Interviewer: Which surface of the target does this nanobody cover? The target is a transcriptional coactivator p15/PC4 family protein from an unclassified Methylobacterium, possibly just one domain of it.

Target sequence: MSAPTLIATVPKNNTEEIRVSLTTFNGFDLVDIRTFARLIGAGGEPMPTKRGICLGRDRLPDLIQALIQAQEGGASC

Starting nanobody: QWQLVESGGGLVQAGGSLRLSCTASGFDFSEALLGWYRQTAGNEREWVAFINFLGDTEYADSVKGRFTISRDNAKNTVYLQMNSLKPEDTAVYYCAAQVDDGYGDPEPKDYWGQGTPVTVSS

Designer: Mainly the stretch from target Ala37 to Arg51, nearly all loop. It offers the hydrophobic Leu39, Ile40 and Met47, the basic Arg38, Lys50 and Arg51, and backbone available for hydrogen bonds. The binder also reaches target Glu16, on a strand. Numbering is sequential along each chain, with no antibody scheme. Every structure and binding outcome here is computed, and none is measured.

Interviewer: Which direction does affinity move with F53Y, in the binder's CDR2?

Designer: Downward, in the prediction. Binder Phe53 rests against target Pro48, Thr49 and Lys50. Tyrosine adds only a hydroxyl, yet the variant cannot be placed reliably on the target, so there are no new contacts to explain the loss. The starting design remains the incumbent, meaning the best so far.

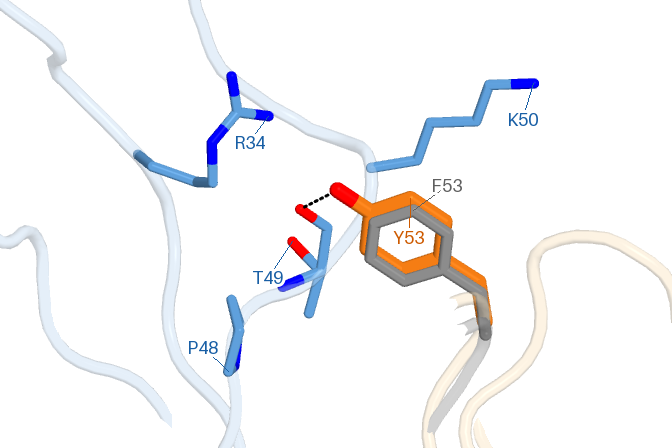
F53Y beside target Arg34, Pro48, Thr49 and Lys50, with the old side chain gray, the new one orange and target residues blue. Here and below, any dashes link polar atoms that lie close in one sampled model; a bond that most other predictions lack is treated as absent in the text.

Interviewer: How do you evaluate the effect of F53I?

Designer: Predicted affinity decreases sharply. Again no dependable binding arrangement emerges. My inference is that a branched aliphatic side chain cannot replace the flat ring lying along target Pro48 to Lys50. The binder keeps Phe53.

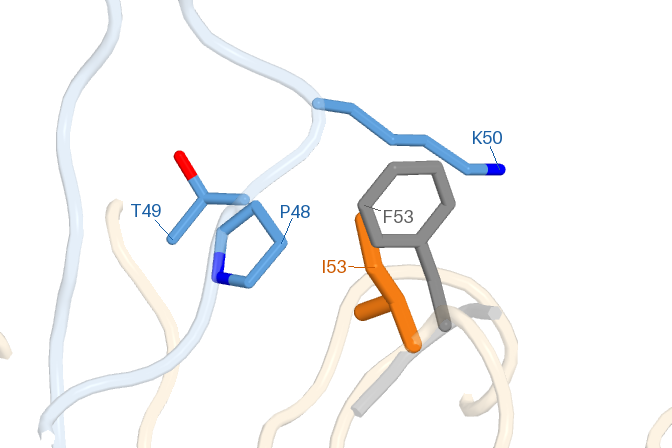
F53I with target Pro48, Thr49 and Lys50.

Interviewer: Does the variant combining L34I in CDR1, E58N in CDR2 and D100S in CDR3 bind less well than the incumbent?

Designer: No, it is predicted to bind about as well. Binder residue 34 only grazes target Leu39 either way. Asn58 trades packing on target Met47 for a hydrogen bond to the backbone of target Glu45. Ser100 still touches target Arg51 but lacks the aspartate's salt bridge, while binder Gln98 gains hydrogen bonds to target Thr15 and the Arg38 backbone. Gains and losses may cancel, and the incumbent stays.

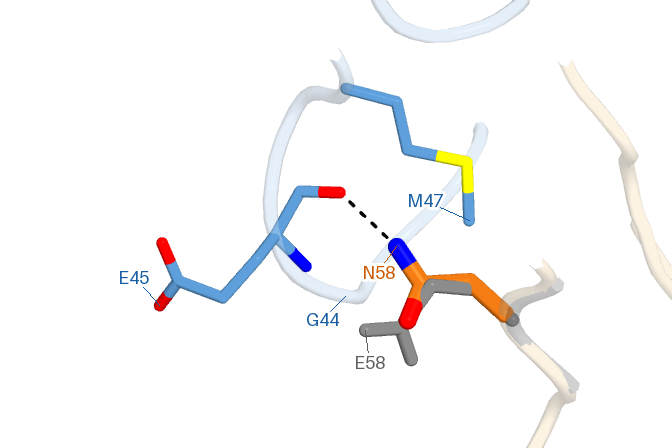
E58N, one of this variant's changes, with target Gly44, Glu45 and Met47.

Interviewer: What's the binding outcome of E58N alone?

Designer: A predicted improvement. Binder Asn58 again gives up target Met47 for the Glu45 backbone, and binder Gln98 bonds to the backbone of target Arg38. An amide can donate a hydrogen bond where a carboxylate cannot, and removing a negative charge near target Glu45 may also help. This suggests that the other two changes together offset the benefit in the previous variant. E58N is carried forward.

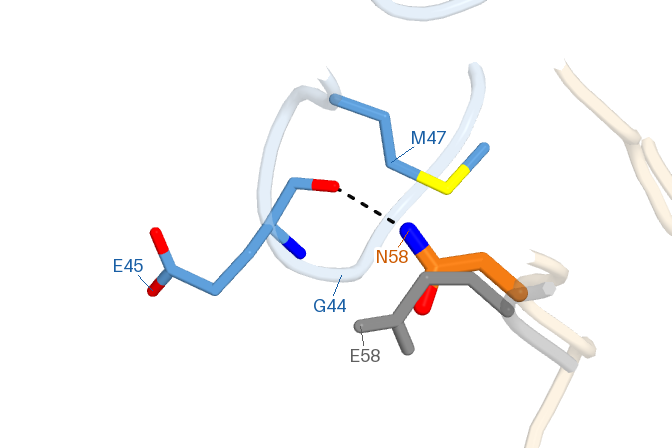
E58N alone, with target Gly44, Glu45 and Met47.

Interviewer: Does adding D56Q in CDR2, with V99A and D100Y in CDR3, make it bind more tightly?

Designer: Yes, the modelled binding is tighter. Binder Gln56 keeps the contact with target Met47 and extends to Pro48. Tyr100 gives up the salt bridge to target Arg51 but still lies against that residue, and it is long enough to hydrogen-bond with target Lys12 and Glu16. The backbone of binder Pro106 also bonds to that lysine, although binder Tyr37 loses its packing on target Ile40. Residue 99 has no lasting target contact before or after. The broader reach plausibly helps, but no single change can take the credit. All three enter the incumbent.

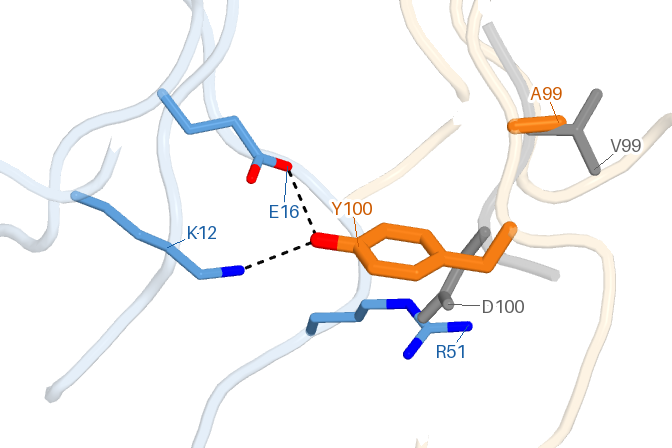
D100Y and V99A with target Lys12, Glu16 and Arg51.

Interviewer: Which way does affinity go with F50L in CDR2, plus Y100E and D110E in CDR3?

Designer: Steeply downward, as computed. Leu50 keeps the phenylalanine's contacts with target Leu39, Ala42 and Met47 but misses Arg38. Glu100 hardly reaches target Arg51, despite their opposite charges, and the hydrogen bonds to target Lys12 and Glu16 disappear, including the one from binder Pro106. Binder Gln56 also leaves target Pro48. Glu110 gains packing on target Leu39 and Ile40 and a bond to the latter's backbone, evidently too little to compensate. None is kept.

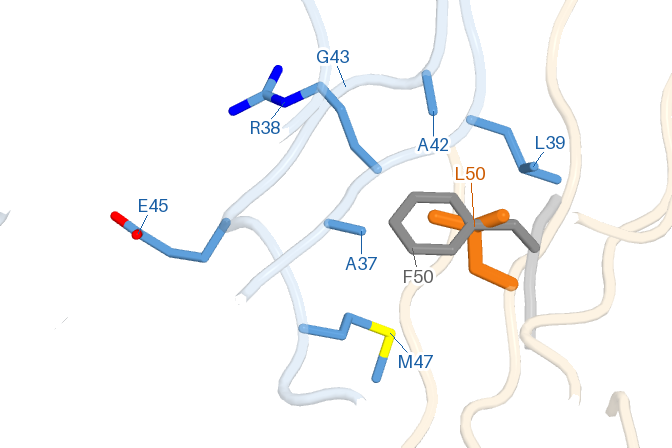
F50L with target residues including Arg38, Leu39, Ala42 and Met47.

Interviewer: What is the effect of L33Q, in CDR1?

Designer: Expected affinity decreases greatly. Binder Leu33 nestles against target Ala37, Arg38 and Leu39, whereas glutamine contacts Thr49 instead. Binder Phe50 loses target Ala42, and Asn58 loses its backbone bond, though binder Tyr37 and Asp110 pick up target Ile40. A polar amide probably suits this largely nonpolar spot poorly, and the disturbance seems to spread. Leu33 stays.

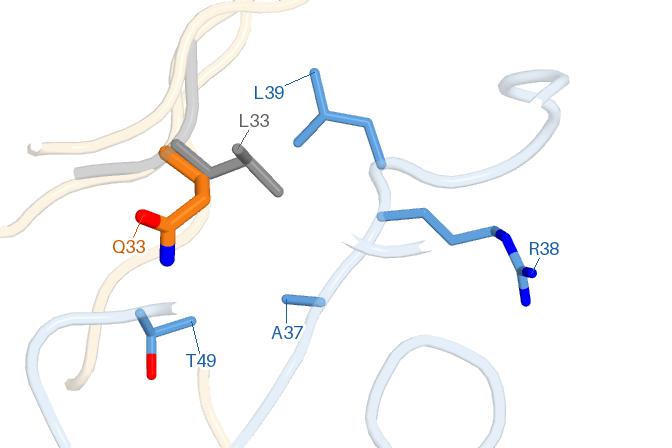
L33Q with target Ala37, Arg38, Leu39 and Thr49.

Interviewer: Does the Y100V variant bind less well than the incumbent?

Designer: Yes, less well by prediction. Valine still leans on target Arg51, but it is short and has no hydroxyl to offer target Lys12 and Glu16. The bond from binder Pro106 to that lysine goes too. Because this change comes alone, it supports a real contribution from Tyr100, which is retained.

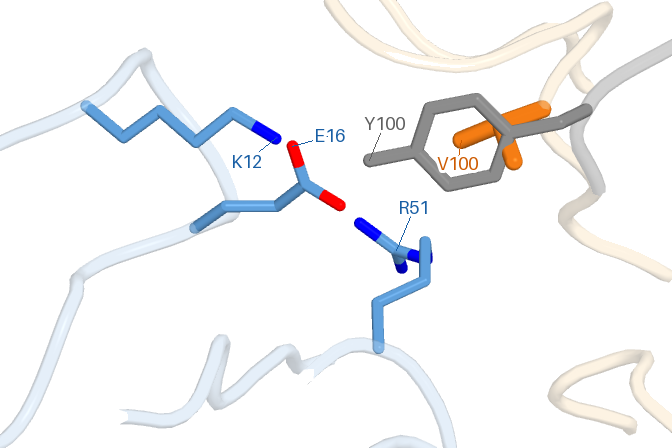
Y100V with target Lys12, Glu16 and Arg51.

Interviewer: What's the outcome of L33I?

Designer: A reduction in predicted binding. Isoleucine holds on to target Ala37 and Leu39 but loses Arg38. It is similarly hydrophobic and simply branches nearer the backbone, so shape appears to matter here as well as polarity. The penalty is milder than with glutamine, but the incumbent keeps leucine.

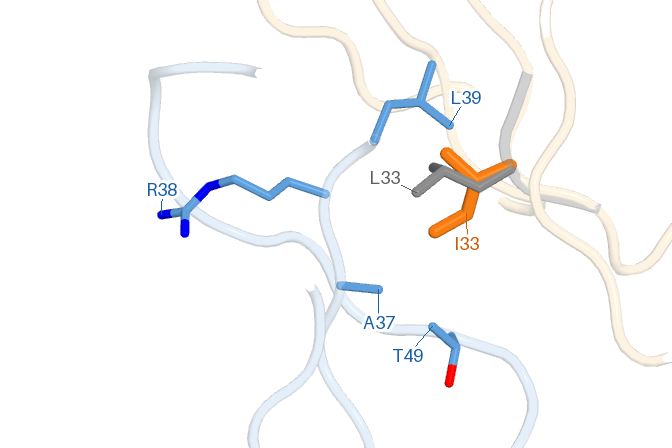
L33I with target Ala37, Arg38, Leu39 and Thr49.

Interviewer: Does the variant with N52D and Q56V in CDR2, plus Y100F, bind more tightly?

Designer: No, predicted binding is much weaker, and the variant has no trustworthy placement. In the incumbent, binder Asn52 touches target Met47 and hydrogen-bonds to the Pro48 backbone, where aspartate could not act as a donor. Valine is shorter than Gln56, which spans those same target residues, and phenylalanine lacks the hydroxyl of Tyr100. Any of these could matter, and I cannot separate them. All are dropped.

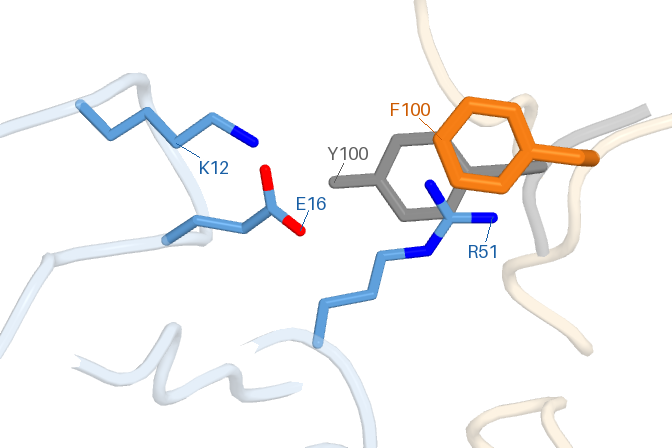
Y100F, with the variant laid onto the incumbent's pose, near target Lys12, Glu16 and Arg51.

Interviewer: Where does affinity move with Y100L?

Designer: Far downward, in the prediction. Leucine cannot make the tyrosine's hydrogen bonds to target Lys12 and Glu16. However, this variant's position on the target is uncertain, so contacts do not explain why it fares worse than valine. Tyr100 stays.

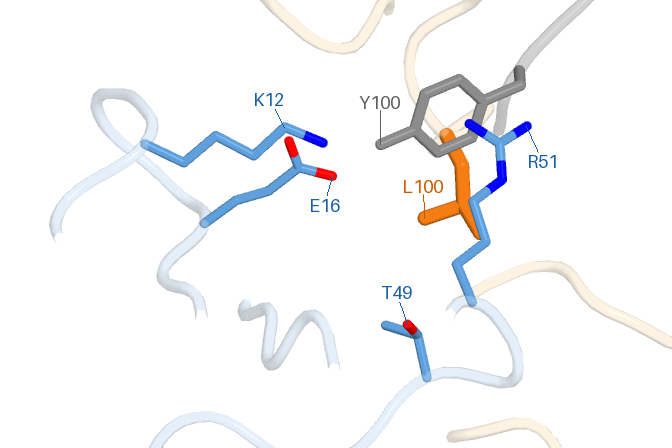
Y100L with target Lys12, Glu16, Thr49 and Arg51.

Interviewer: Evaluate F53K for me.

Designer: Computed affinity decreases a great deal, and no reliable complex emerges. The change replaces the ring on target Pro48, Thr49 and Lys50 with a flexible, positively charged chain. Lost packing is a likely cause, perhaps compounded by repulsion from target Lys50 and Arg51. The incumbent is unchanged.

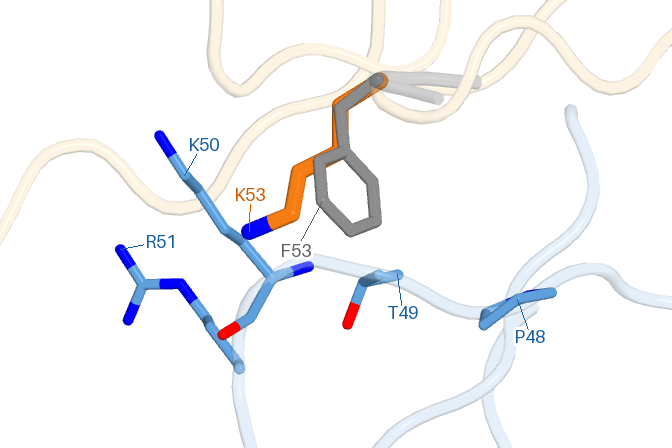
F53K, with the variant laid onto the incumbent's pose, near target Pro48, Thr49, Lys50 and Arg51.

Interviewer: Does L34V in CDR1, together with Q98S and D110W in CDR3, bind less well?

Designer: Yes, it is expected to bind less well. Binder residue 34 still only brushes target Leu39. The shorter Ser98 loses the glutamine's hydrogen bonds to target Thr15 and the Arg38 backbone, and merely skims Leu39. Trp110 covers target Leu39 and Ile40, where aspartate scarcely reaches Ile40. The added hydrophobic contact may not repay the lost polar bonds, though no change is isolated. None is carried forward.

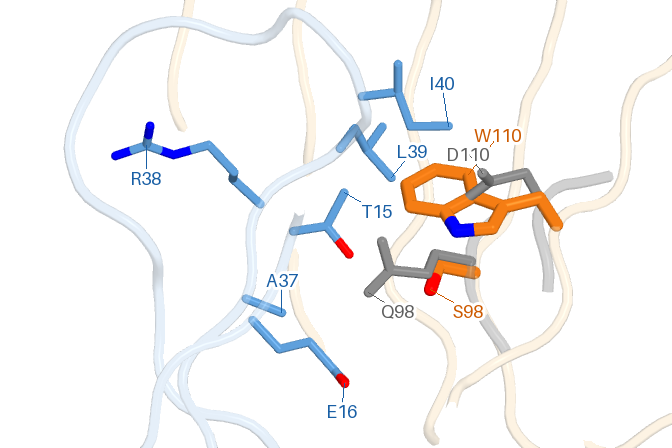
Q98S and D110W with target residues including Thr15, Arg38, Leu39 and Ile40.

Interviewer: What's the binding outcome of F53Y and Y100L combined with P106I, in CDR3?

Designer: A predicted reduction. Here Tyr53 does settle on target Pro48, Thr49 and Lys50, even adding a bond to the Thr49 backbone. Leu100 retains only target Arg51, and Ile106 has no stable target contact, so the hydrogen bonds to target Lys12 and Glu16 are gone. That may account for the decline, but it is unclear why the combination suffers less than Y100L alone. The incumbent stands.

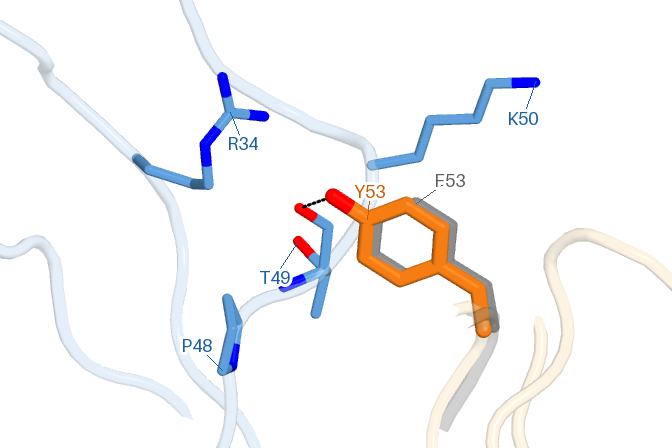
F53Y in the combined variant, with target Arg34, Pro48, Thr49 and Lys50.

Interviewer: Does the F50E variant bind more tightly than the incumbent?

Designer: Yes, more tightly as modelled. Binder Glu50 gives up target Ala42 but still lies against Arg38, Leu39 and Met47, and adds a hydrogen bond to the Leu39 backbone. Framework Trp47 on the binder gains target Gly41, while binder Gln98 loses its bond to the target's Arg38 backbone. Glutamate's methylene groups seem to preserve enough packing while its carboxylate satisfies the loop backbone. The nearby arginine may favor the charge, though no salt bridge is seen. F50E joins the incumbent.

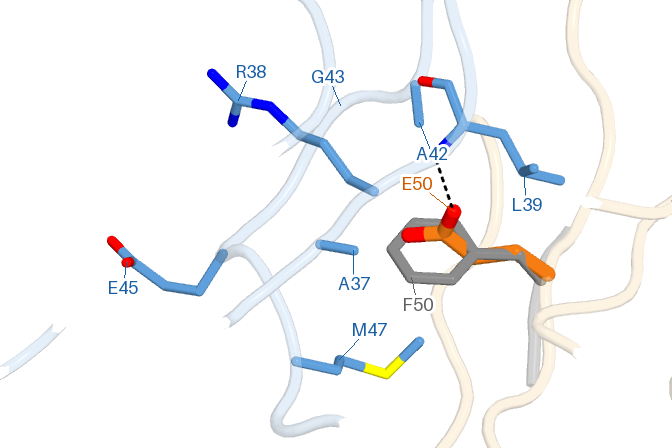
F50E with target residues including Arg38, Leu39, Ala42 and Met47.

Interviewer: Which direction does affinity move with Q56L?

Designer: Nowhere much; the predicted affinity stays put. In this incumbent, binder Gln56 rests only on target Pro48, and leucine does the same. That contact apparently has no need of the amide. Gln56 remains.

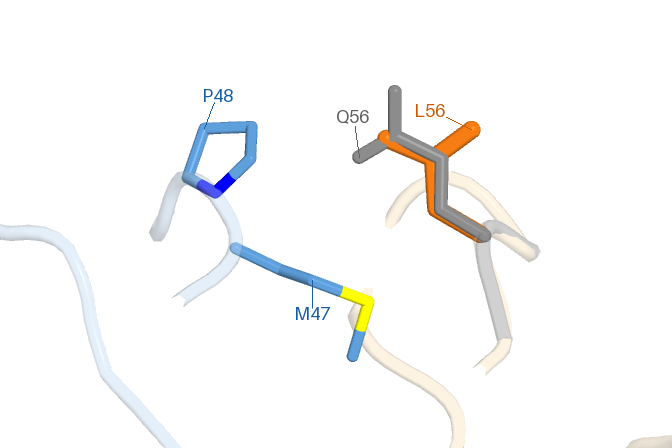
Q56L with target Met47 and Pro48.

Interviewer: How do you assess G35S in CDR1, with G102N and Y103T in CDR3?

Designer: Predicted affinity decreases heavily. The changed residues' own contacts do not explain it: binder position 35 just grazes target Leu39 either way, and 102 and 103 never engage the target steadily. Elsewhere, binder Leu33 and Glu50 both lose target Arg38, and Glu50 loses its backbone bond, while binder Glu31 gains target Arg51. Replacing a glycine can crowd neighbors or restrict a loop, so I suspect an indirect shift. These changes are discarded.

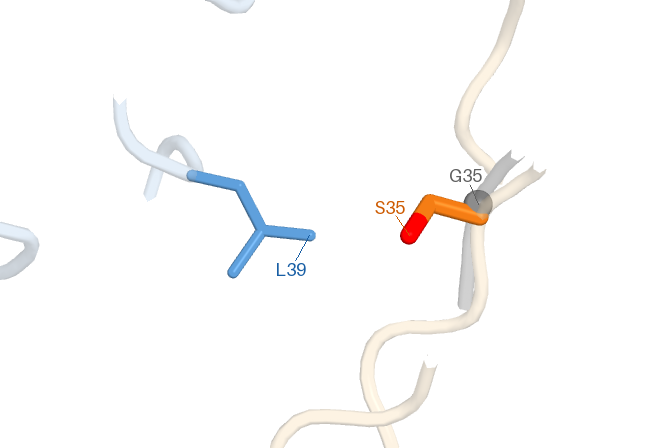
G35S with target Leu39.

Interviewer: Does the E50L variant bind less well than the incumbent?

Designer: Yes, far less well in the prediction. Leucine keeps target Leu39 and Met47 but loses Arg38 and the bond to the Leu39 backbone. Binder Trp47 also comes off target Gly41, and binder Gln56 off target Pro48. Phenylalanine and glutamate both reach target Arg38, while leucine misses it in both variants that carry it, so that reach may matter more than hydrophobicity. Glu50 stays.

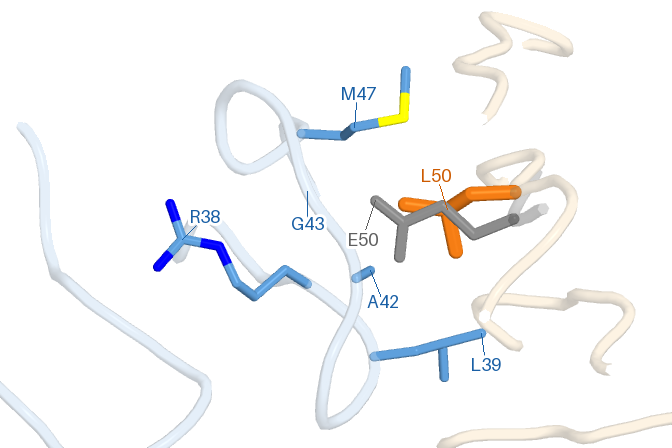
E50L with target Arg38, Leu39, Ala42, Gly43 and Met47.

Interviewer: Which design comes out best overall?

Designer: The one carrying F50E, D56Q, E58N, V99A and D100Y. It is predicted to bind far better than the start, with moderate confidence in the modelled interface.

Final sequence: QWQLVESGGGLVQAGGSLRLSCTASGFDFSEALLGWYRQTAGNEREWVAEINFLGQTNYADSVKGRFTISRDNAKNTVYLQMNSLKPEDTAVYYCAAQAYDGYGDPEPKDYWGQGTPVTVSS

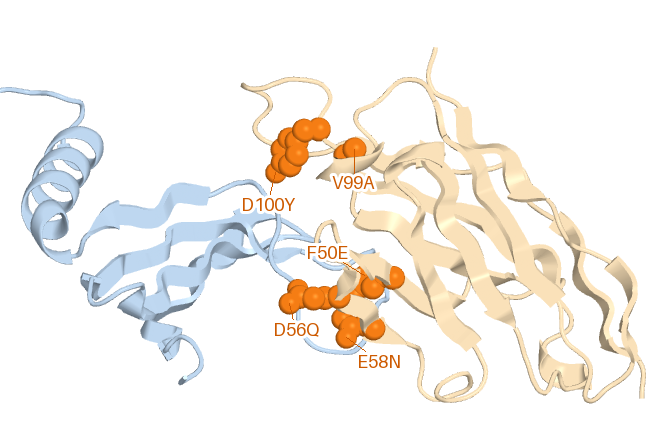
The whole final complex, with the target pale blue, the binder pale orange and the side chains that differ from the start as orange spheres.

Interviewer: So what does this target want from a binder?

Designer: The predictions favor close packing along its loop, combined with hydrogen bonds to the loop's backbone. Around target Arg38 and Leu39, they favor leucine at binder position 33 and glutamate at 50, which both packs and bonds. They prefer a plain aromatic ring at 53 against target Pro48 to Lys50, a neutral amide at 58 for the target's Glu45 backbone, and tyrosine at 100 to lie on target Arg51 while bonding to Lys12 and Glu16.

Binder Tyr37, Trp47, Asn52, Gln98 and Pro106 supply supporting contacts, although none is tested alone, and position 56 accepts glutamine or leucine. The predictions argue against glutamine or isoleucine at 33, leucine at 50, tyrosine and especially nonaromatic residues at 53, and aliphatic residues at 100. They also suggest caution around binder Gly35, Gly102 and Tyr103, which hardly meet the target but, changed together, appear to unsettle the residues that do.